# Fitting a minibinder to a zeta toxin domain

A tyrosine on one of the target's helices marked this binding site, offering both a ring to lean on and a hydroxyl for hydrogen bonding. Our target was a zeta toxin domain-containing protein from Dikarya, and our binder was a helical miniprotein of 94 residues. Every structure and binding outcome here was predicted by computation, and none was measured.

The target sequence: MPPPPDLSHHILPEPVSREIFQTQILPADLPATLTPHPTRARPLAVLIVGQTGAGKTRTAPTVLSAMNRINPPAHFIADVYKAHHPSYLTLISSPNPAHASPATGPDARKWLAMAAAEAISRKLDVLLESACRHPDDFRDLARMFGEAGYRVEVVVMAVPAALSRLGILHRFYERLPEAGSGNLPIRLTPVKIHDDSYAGLMSVAEWIDEVDYIDRVLVVRRGNLVACSDDNNETGKLSGKVAEALRRERERPLTAEERKVAVADLEKLEARDGKLAVEVKGLVLQTNIITNTSHLKGQLRGHDESQVEKEARSPSQAQEKKDEGSLQINNSHPPLDHDHLLR

The starting binder: MKEMKKEIRKAIENSFFLIMGYGIDEEEGFAILAELYKALKKKFRKKKGKKIEKEFDKLFEKELEKYLTPEELEAFKRILKKLGKRKGFKFSDF

Predicted complex (target, then binder):
Amino acid sequence: MPPPPDLSHHILPEPVSREIFQTQILPADLPATLTPHPTRARPLAVLIVGQTGAGKTRTAPTVLSAMNRINPPAHFIADVYKAHHPSYLTLISSPNPAHASPATGPDARKWLAMAAAEAISRKLDVLLESACRHPDDFRDLARMFGEAGYRVEVVVMAVPAALSRLGILHRFYERLPEAGSGNLPIRLTPVKIHDDSYAGLMSVAEWIDEVDYIDRVLVVRRGNLVACSDDNNETGKLSGKVAEALRRERERPLTAEERKVAVADLEKLEARDGKLAVEVKGLVLQTNIITNTSHLKGQLRGHDESQVEKEARSPSQAQEKKDEGSLQINNSHPPLDHDHLLR
Amino acid sequence: MKEMKKEIRKAIENSFFLIMGYGIDEEEGFAILAELYKALKKKFRKKKGKKIEKEFDKLFEKELEKYLTPEELEAFKRILKKLGKRKGFKFSDF
Repeated sequence: MPPPPDLSHHILPEPVSREIFQTQILPADLPATLTPHPTRARPLAVLIVGQTGAGKTRTAPTVLSAMNRINPPAHFIADVYKAHHPSYLTLISSPNPAHASPATGPDARKWLAMAAAEAISRKLDVLLESACRHPDDFRDLARMFGEAGYRVEVVVMAVPAALSRLGILHRFYERLPEAGSGNLPIRLTPVKIHDDSYAGLMSVAEWIDEVDYIDRVLVVRRGNLVACSDDNNETGKLSGKVAEALRRERERPLTAEERKVAVADLEKLEARDGKLAVEVKGLVLQTNIITNTSHLKGQLRGHDESQVEKEARSPSQAQEKKDEGSLQINNSHPPLDHDHLLR
Repeated sequence: MKEMKKEIRKAIENSFFLIMGYGIDEEEGFAILAELYKALKKKFRKKKGKKIEKEFDKLFEKELEKYLTPEELEAFKRILKKLGKRKGFKFSDF
């Protein structure tokens, strides 16, 4: 394995970095029109964390809307901050696009910390979104808010890898007609960033269980369904079971609707890239046991069929209809809403 | 007009190939598309003047709709607004 390249020459001189923060980031993310909540004793920071493909695109607007009805927050999207770096577009368009994140990450991290500090100095409510590729960055930001006396609430997106990873691959092949024609670069690894953020989110969940300045956690499924919640209102401490809840949600059997979507997506992927489809079928089988159904068995050619047919001994899956683009109205798990965030 | 549409289409297609082929996170991918939008819009404004900007926006959005769901398009627009607001602001005005 060759050593990683030294990309530190992309770190911006301090005056250049400061000018970008002052002229680009502050006006966009911390406009003067934002104000502290007039009566609440503690400013509120809501942190949405979820791996690539988990559905932050649908969850964040719901949370933002709820916060806007009370007091509009400063809204930070951590994964966007690299785009402020003047080298970013050039690097991502280069022969080595994987260099873009490590080359621009140090300045992006610094800018996000500066934005958080500015929000804290102004006592603004905050909404932060993160994929958690770098758990230390999330940890440092959450600590800043906690030490500043903020009420800190975390929304953890608990989506099984089979769903988020398959969704990324399905979108790639469905939306790019040439993807299956052999024109792809030989080294495309469309799931690496997903897998890094997937692992990072577990690290964050474990860390949440170890600290005492997180006031509330909501563990949500795709479709903005609250799988569990924990709030320190009565005891002053959370129960310390966020990592367990995340793991449980990641390892649960897929619901019937989730399986139907996954099988349809696998069919389309198999038609476009059979080798990649075998890998994803293995992931689906690893994370979910299918009881009394041969549906996925019929889709998984070339595997040992007896291993695919292992029975699940888990409880029956909850019957929730999930639409990745919509809030689900189902009595099994309450929808994510303002009351869940602020209680 | 035809030249602008073809250039928009190709730039967006190449960007999605890159974004999705390397598994770039959705929000980061929208930031890449936002920077592409700004660069292309500036190019065509210099080439054809300010009057082309509304037509550019219509063509760009129509092309994006081939790749994005309505929810994803709204997320892109929010990120574009964040990345575009830096233009012309001076912090001393606060």

Each variant carried mutations in the binder and was compared with its parent, the best design up to that point.

## 1. Glu28→Gly

We began in the binder's second helix, where Glu28 formed a salt bridge with target Lys82 and a hydrogen bond with that tyrosine, Tyr88. Given glycine here, the variant was expected to fall far short of the parent in binding. No reliable pose emerged, plausibly because glycine offers neither interaction and tends to loosen helices.

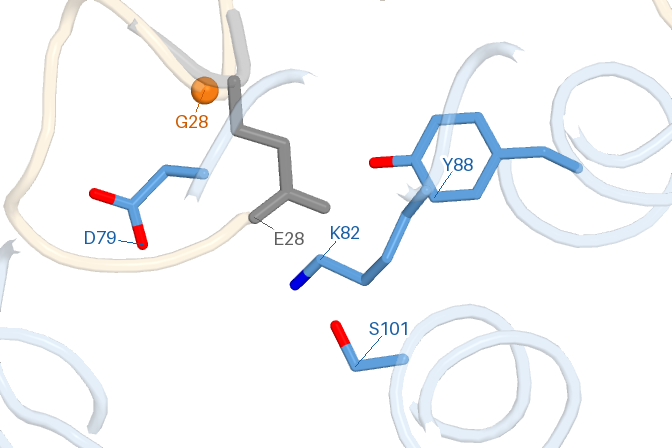
Glu28→Gly laid onto the parent's pose, with the old side chain gray, the new residue orange, and target residues, including Lys82 and Tyr88, blue. Only one of the repeated predictions is pictured each time, with dashes for its possible hydrogen bonds; some don't hold up in repeat predictions, and the text doesn't count them.

## 2. Glu28→Val

Valine next replaced the same partner of target Lys82 and Tyr88. As modelled, this variant was a far worse binder than the parent. It could not be placed with confidence, suggesting that a small hydrophobic group was no substitute for the carboxylate.

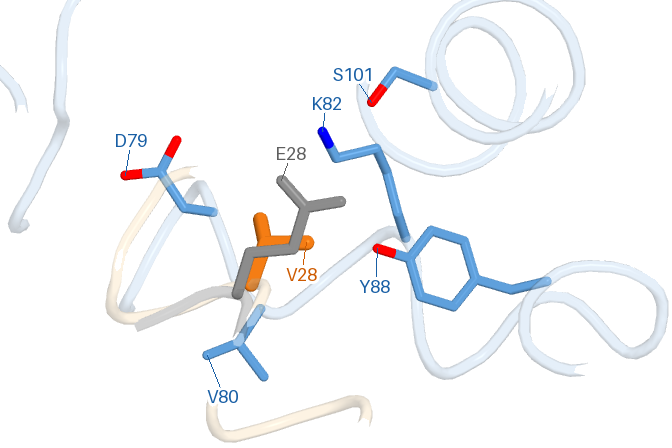
Glu28→Val laid onto the parent's pose, near target Val80, Lys82 and Tyr88.

## 3. Arg78→Ala

In the binder's fourth helix, Arg78 only grazed target Thr57 and Pro61. Alanine was predicted to leave binding about unchanged, and the parent stayed. Ala78 made no lasting contact, so the arginine had probably contributed little.

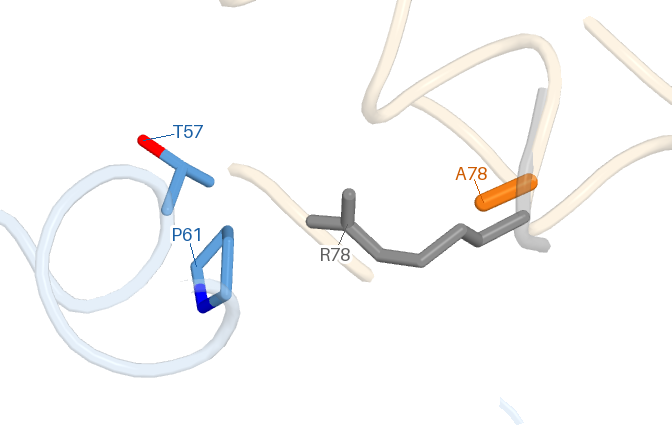
Arg78→Ala beside target Thr57 and Pro61.

## 4. Ile32→Glu

Ile32, on the binder's second helix, rested against target Tyr88 and Ile92. The glutamate variant was projected to bind far more weakly than the parent. It had no dependable pose, likely reflecting the cost of pressing a charge against a hydrophobic surface.

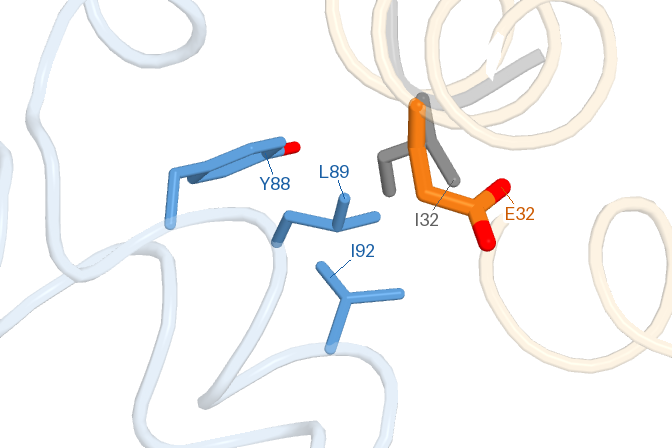
Ile32→Glu with target Tyr88, Leu89 and Ile92.

## 5. Glu13→Ala, Glu72→Arg and Lys85→Arg

Glu13 in the binder's first helix brushed target Leu176, Glu72 in the fourth paired with target Arg175, and loop residue Lys85 lay against target Ala28. Given these mutations, the variant was expected to fall short of the parent.

Ala13 met target Pro177, Arg85 had no steady partner, and Arg72 sat against target Arg171. Trading a salt bridge for repulsion was a likely cause, though this variant alone could not assign blame.

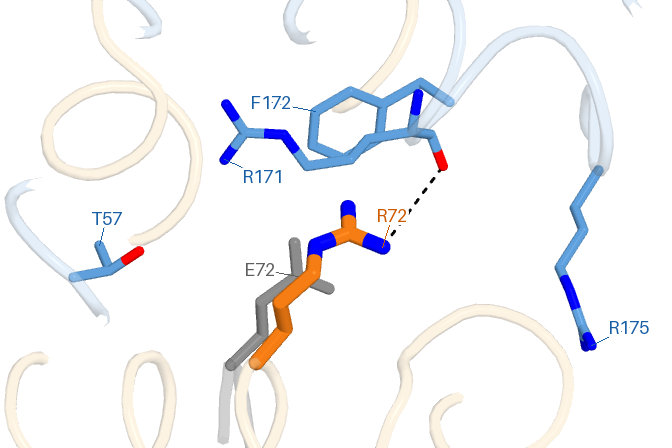
Glu72→Arg near target Arg171, Phe172 and Arg175.

## 6. Tyr67→Lys

Tyr67, in the binder's third helix, leaned on target Arg175 and hydrogen-bonded to it through the backbone. In the prediction, the lysine variant was about as good a binder as the parent, which was retained. The packing disappeared but the backbone bond survived, suggesting that the ring was dispensable.

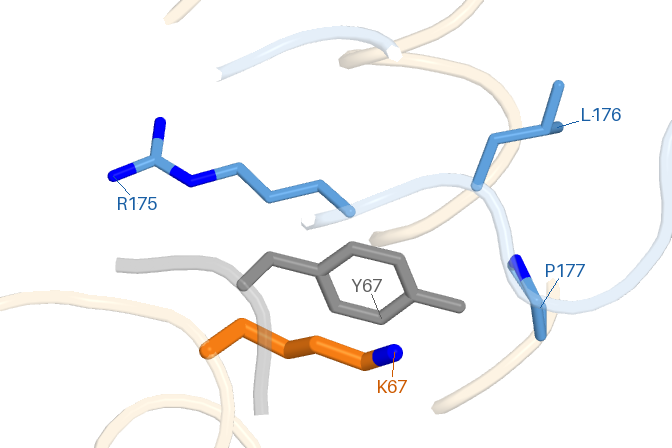
Tyr67→Lys beside target Arg175, Leu176 and Pro177.

## 7. Glu72→Arg

Now binder Glu72, the partner of target Arg175, changed alone. Against the parent, arginine was predicted to make a poorer binder. Again the salt bridge vanished and Arg72 approached target Arg171. This mutation was thus enough to do harm, presumably because that arginine-rich patch suited a negative charge.

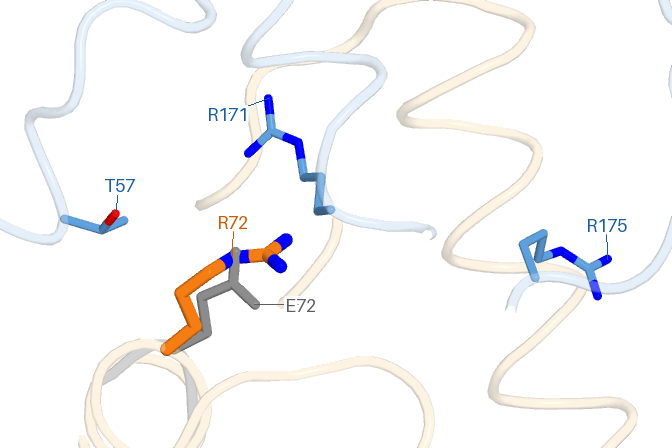
Glu72→Arg with target Thr57, Arg171 and Arg175.

## 8. Glu28→Ile

We returned to binder Glu28 and its bonds to target Lys82 and Tyr88. The isoleucine variant was projected to show far weaker binding than the parent. No trustworthy pose was found, so extra hydrophobic bulk apparently could not replace those polar interactions.

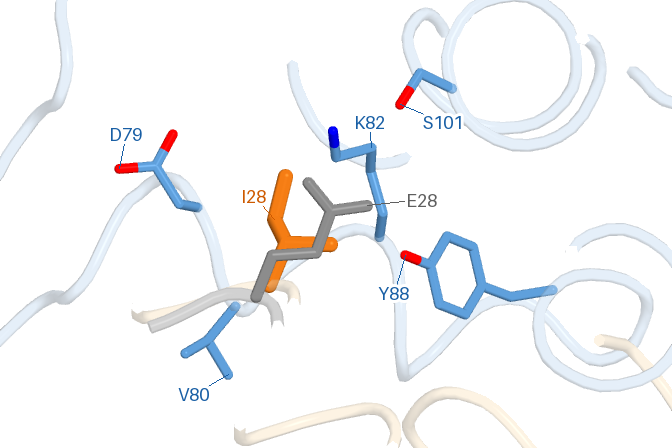
Glu28→Ile laid onto the parent's pose, near target Val80, Lys82 and Tyr88.

## 9. Tyr22→Met, Ile79→Trp and Phe89→Tyr

Binder Tyr22 touched target Pro97, Ile79 in the fourth helix nestled against target Ile77 and Val80, and binder Phe89 had no regular partner. With all three mutated, the variant was expected to fall far below the parent.

Its placement was uncertain, leaving no contacts to interpret. Tryptophan may have been too bulky for position 79, but its effect was not isolated.

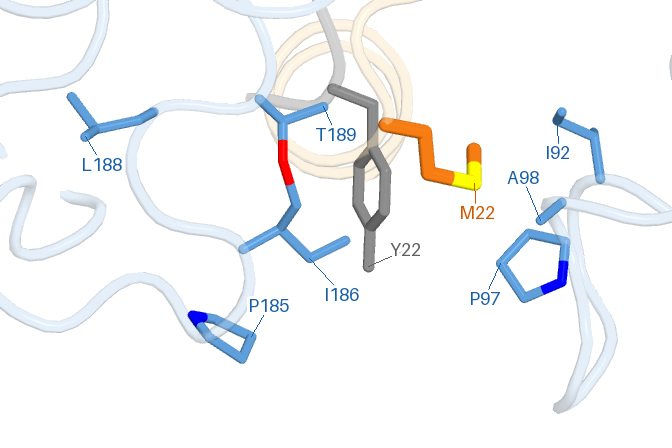
Tyr22→Met with target residues including Ile92, Pro97 and Ala98.

## 10. Phe17→Leu

Phe17, on the binder's first helix, lay against target Leu176 and Leu184. As modelled, the leucine variant was a better binder, and it became the parent.

Leu17 kept both partners. Elsewhere, binder Met20 gained target Leu169 and binder Leu36 gained target Leu89, while other packing, including binder Leu18 on target Pro97, was lost. The smaller hydrophobic side chain may have let the helices settle differently, but the contacts gave no clear explanation.

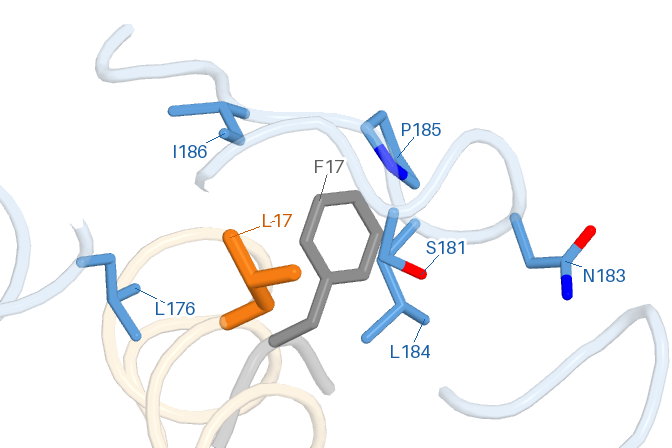
Phe17→Leu with target residues including Leu176 and Leu184.

## 11. Glu13→Lys, Gly21→Gln and Glu71→Asp

In this parent, Glu13 rested on target Leu176, Gly21 skimmed target Ile186, and Glu71 lay against target Arg58. Together the mutations were predicted to improve binding, and all were carried forward.

The pose shifted. Lys13 formed a salt bridge with target Glu178, Asp71 formed one with target Arg58, and Gln21 just reached target Thr189 and Pro190. Better charge pairing was a reasonable explanation, although the credit belonged to the set.

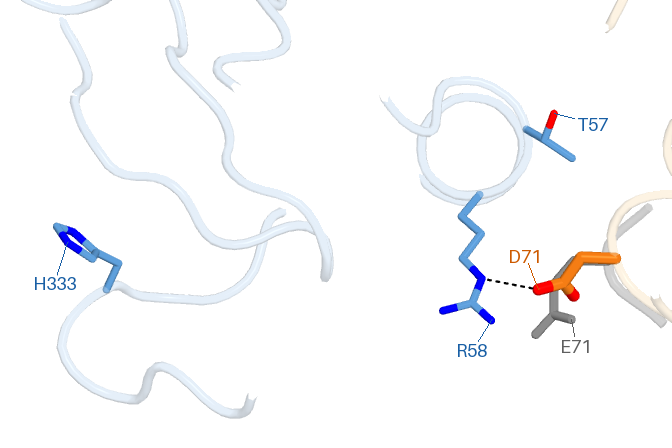
Glu71→Asp near target Thr57, Arg58 and His333.

## 12. Leu18→Ile, Glu27→Asn and Lys85→Tyr

Binder Leu18 touched target Ile92 and Pro97, and binder Lys85 grazed target Gln24. Glu27, in the second helix, bridged to target Lys56 and touched Ile77, but also sat near the target's acidic Asp79 and Glu129. The variant was projected to bind more strongly than the parent, and replaced it.

Asn27 kept the packing and hydrogen-bonded to target Glu129. Ile18 retained target Pro97, and Tyr85 settled on target Pro27 and Ala28. Relieving repulsion with a neutral amide may have outweighed the lost salt bridge, but the other mutations could also have contributed.

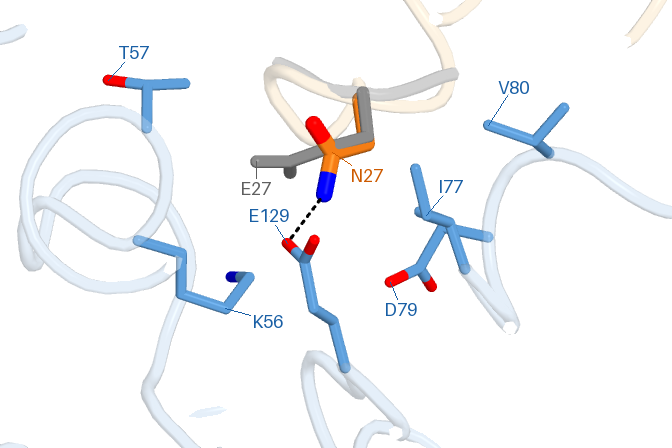
Glu27→Asn among target Lys56, Ile77, Asp79 and Glu129.

## 13. Met20→Glu, Asn27→Leu and Arg86→Gly

Binder Met20 lay against target Ile168 and Phe172, while binder Asn27 and Arg86 hydrogen-bonded to target Glu129 and Gln24, respectively. Given these mutations, the variant was expected to bind less well than the parent.

Glu20 gained a salt bridge with target Arg175, but Leu27 kept only its packing on target Ile77, and Gly86 lost touch. The missing hydrogen bonds may have cost more than the bridge repaid, though the effects could not be separated.

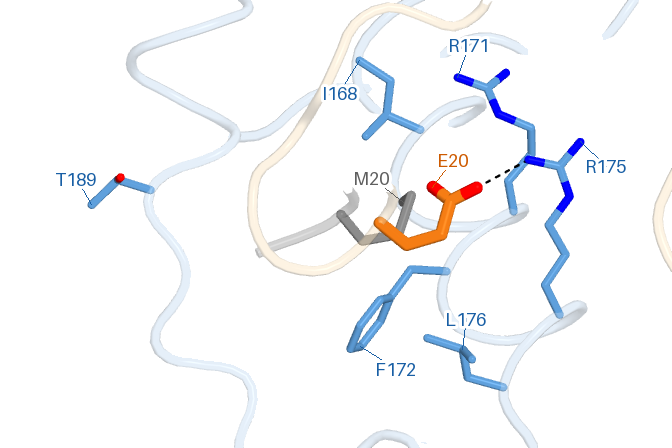
Met20→Glu near target Ile168, Arg171, Phe172 and Arg175.

## 14. Ile18→Pro

Ile18, within the binder's first helix, rested on target Pro97. By computation, the proline variant was a worse binder than the parent. Pro18 touched target Ile92 instead, and neighbouring Leu17 lost target Leu176 and Leu184. Proline lacks the backbone amide hydrogen that helices use, so local distortion was a likely cause.

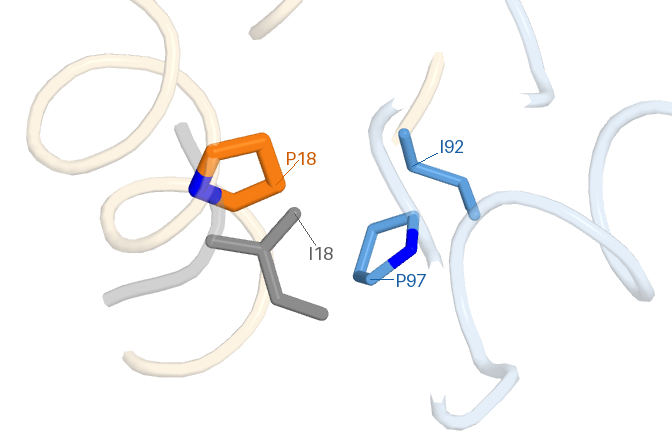
Ile18→Pro beside target Ile92 and Pro97.

## 15. Lys13→Leu, Glu28→Asp and Arg86→Ile

Binder Lys13 paired with target Glu178, Glu28 held target Lys82 and Tyr88, and Arg86 bonded to target Gln24. Against the parent, these mutations were predicted to leave a far poorer binder.

Leu13 and Ile86 lost those polar links. Asp28 kept its salt bridge, but lost target Tyr88 and sat near the like charge of target Asp79. Together with the earlier variants at position 28, this suggested that reach mattered as well as charge, although aspartate was never tried alone.

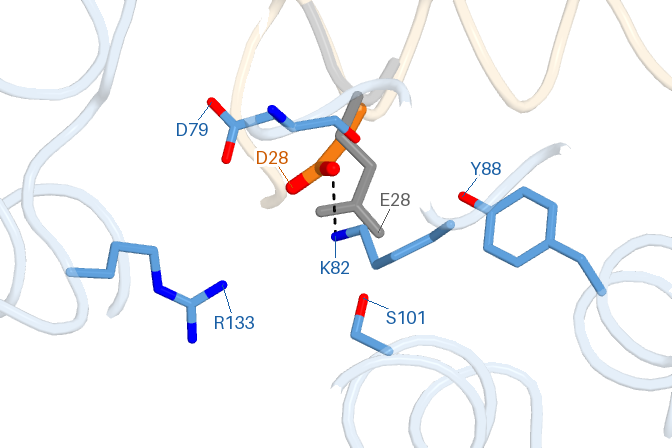
Glu28→Asp among target Asp79, Lys82 and Tyr88.

## 16. Glu35→Leu

Glu35, further along the binder's second helix, touched target Leu89. The leucine variant was projected to show stronger binding, and it became the parent. Leu35 spread across target Ala83, Tyr88 and Leu89. It probably suited this largely nonpolar patch because leucine is much cheaper to bury than a carboxylate.

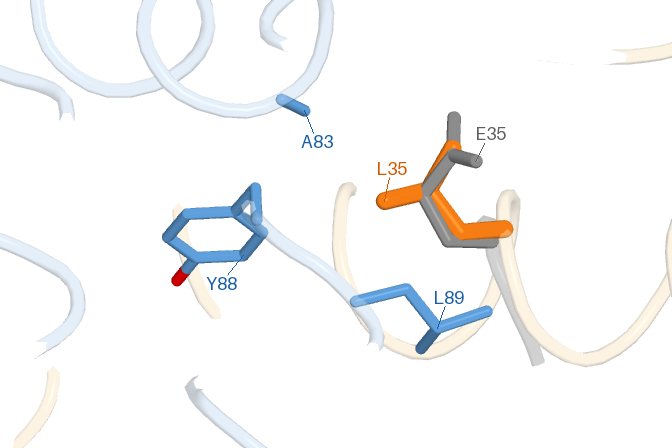
Glu35→Leu with target Ala83, Tyr88 and Leu89.

## 17. Leu36→Val, Tyr67→Phe and Arg86→Gly

By now, binder Leu36 and Arg86 had no persistent partners, while Tyr67 still engaged target Arg175. Given these mutations, the variant was expected to roughly equal the parent, and it was not carried forward.

Phe67 preserved both the packing and the backbone bond, Val36 brushed target Leu89, and Gly86 stayed free. Apparently little of importance had changed.

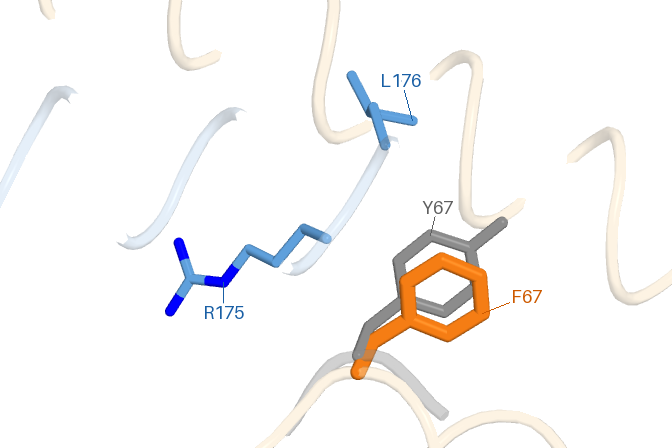
Tyr67→Phe beside target Arg175 and Leu176.

## What this target wanted from a binder

The best design was variant 16, with this sequence: MKEMKKEIRKAIKNSFLIIMQYGIDENEGFAILALLYKALKKKFRKKKGKKIEKEFDKLFEKELEKYLTPDELEAFKRILKKLGYRKGFKFSDF

It carried Glu13→Lys, Phe17→Leu, Leu18→Ile, Gly21→Gln, Glu27→Asn, Glu35→Leu, Glu71→Asp and Lys85→Tyr. Its predicted binding was far better than that of the starting design, and its interface was modelled with confidence.

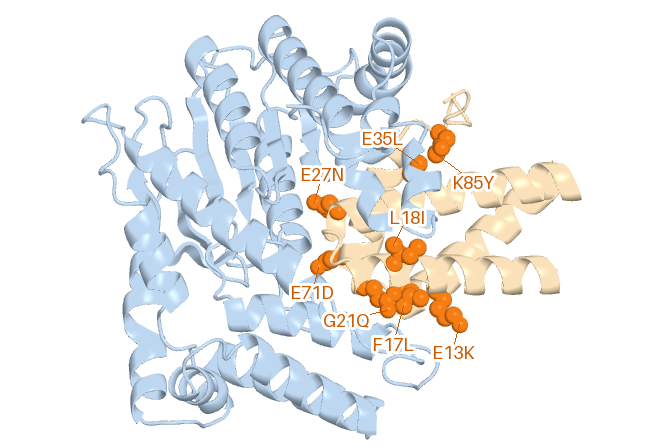
The final complex, with the target pale blue, the binder pale orange, and side chains that differ from the start as orange spheres.

So what should we take away? The predictions favored an interface built around target Tyr88. Glutamate at binder position 28 reached both that tyrosine and target Lys82, with hydrophobic side chains at 32 and 35 packed alongside. Binder Ala31, Ile79 and Leu83 covered the adjoining surface around target Val80, and leucine was preferred to phenylalanine at binder position 17.

Around this core, they favored complementary charges, most clearly an acid at binder position 72 facing target Arg175. Lysine at 13 for target Glu178, aspartate at 71 for target Arg58, and a neutral amide at 27 for target Glu129 also looked suitable, though each arrived with other mutations. Binder positions 67 and 78 tolerated the changes tried.

The predictions argued against replacing glutamate at 28, or putting an acid at 32, a positive charge at 72 or proline at 18. More tentatively, they cautioned against a bulky ring at 79.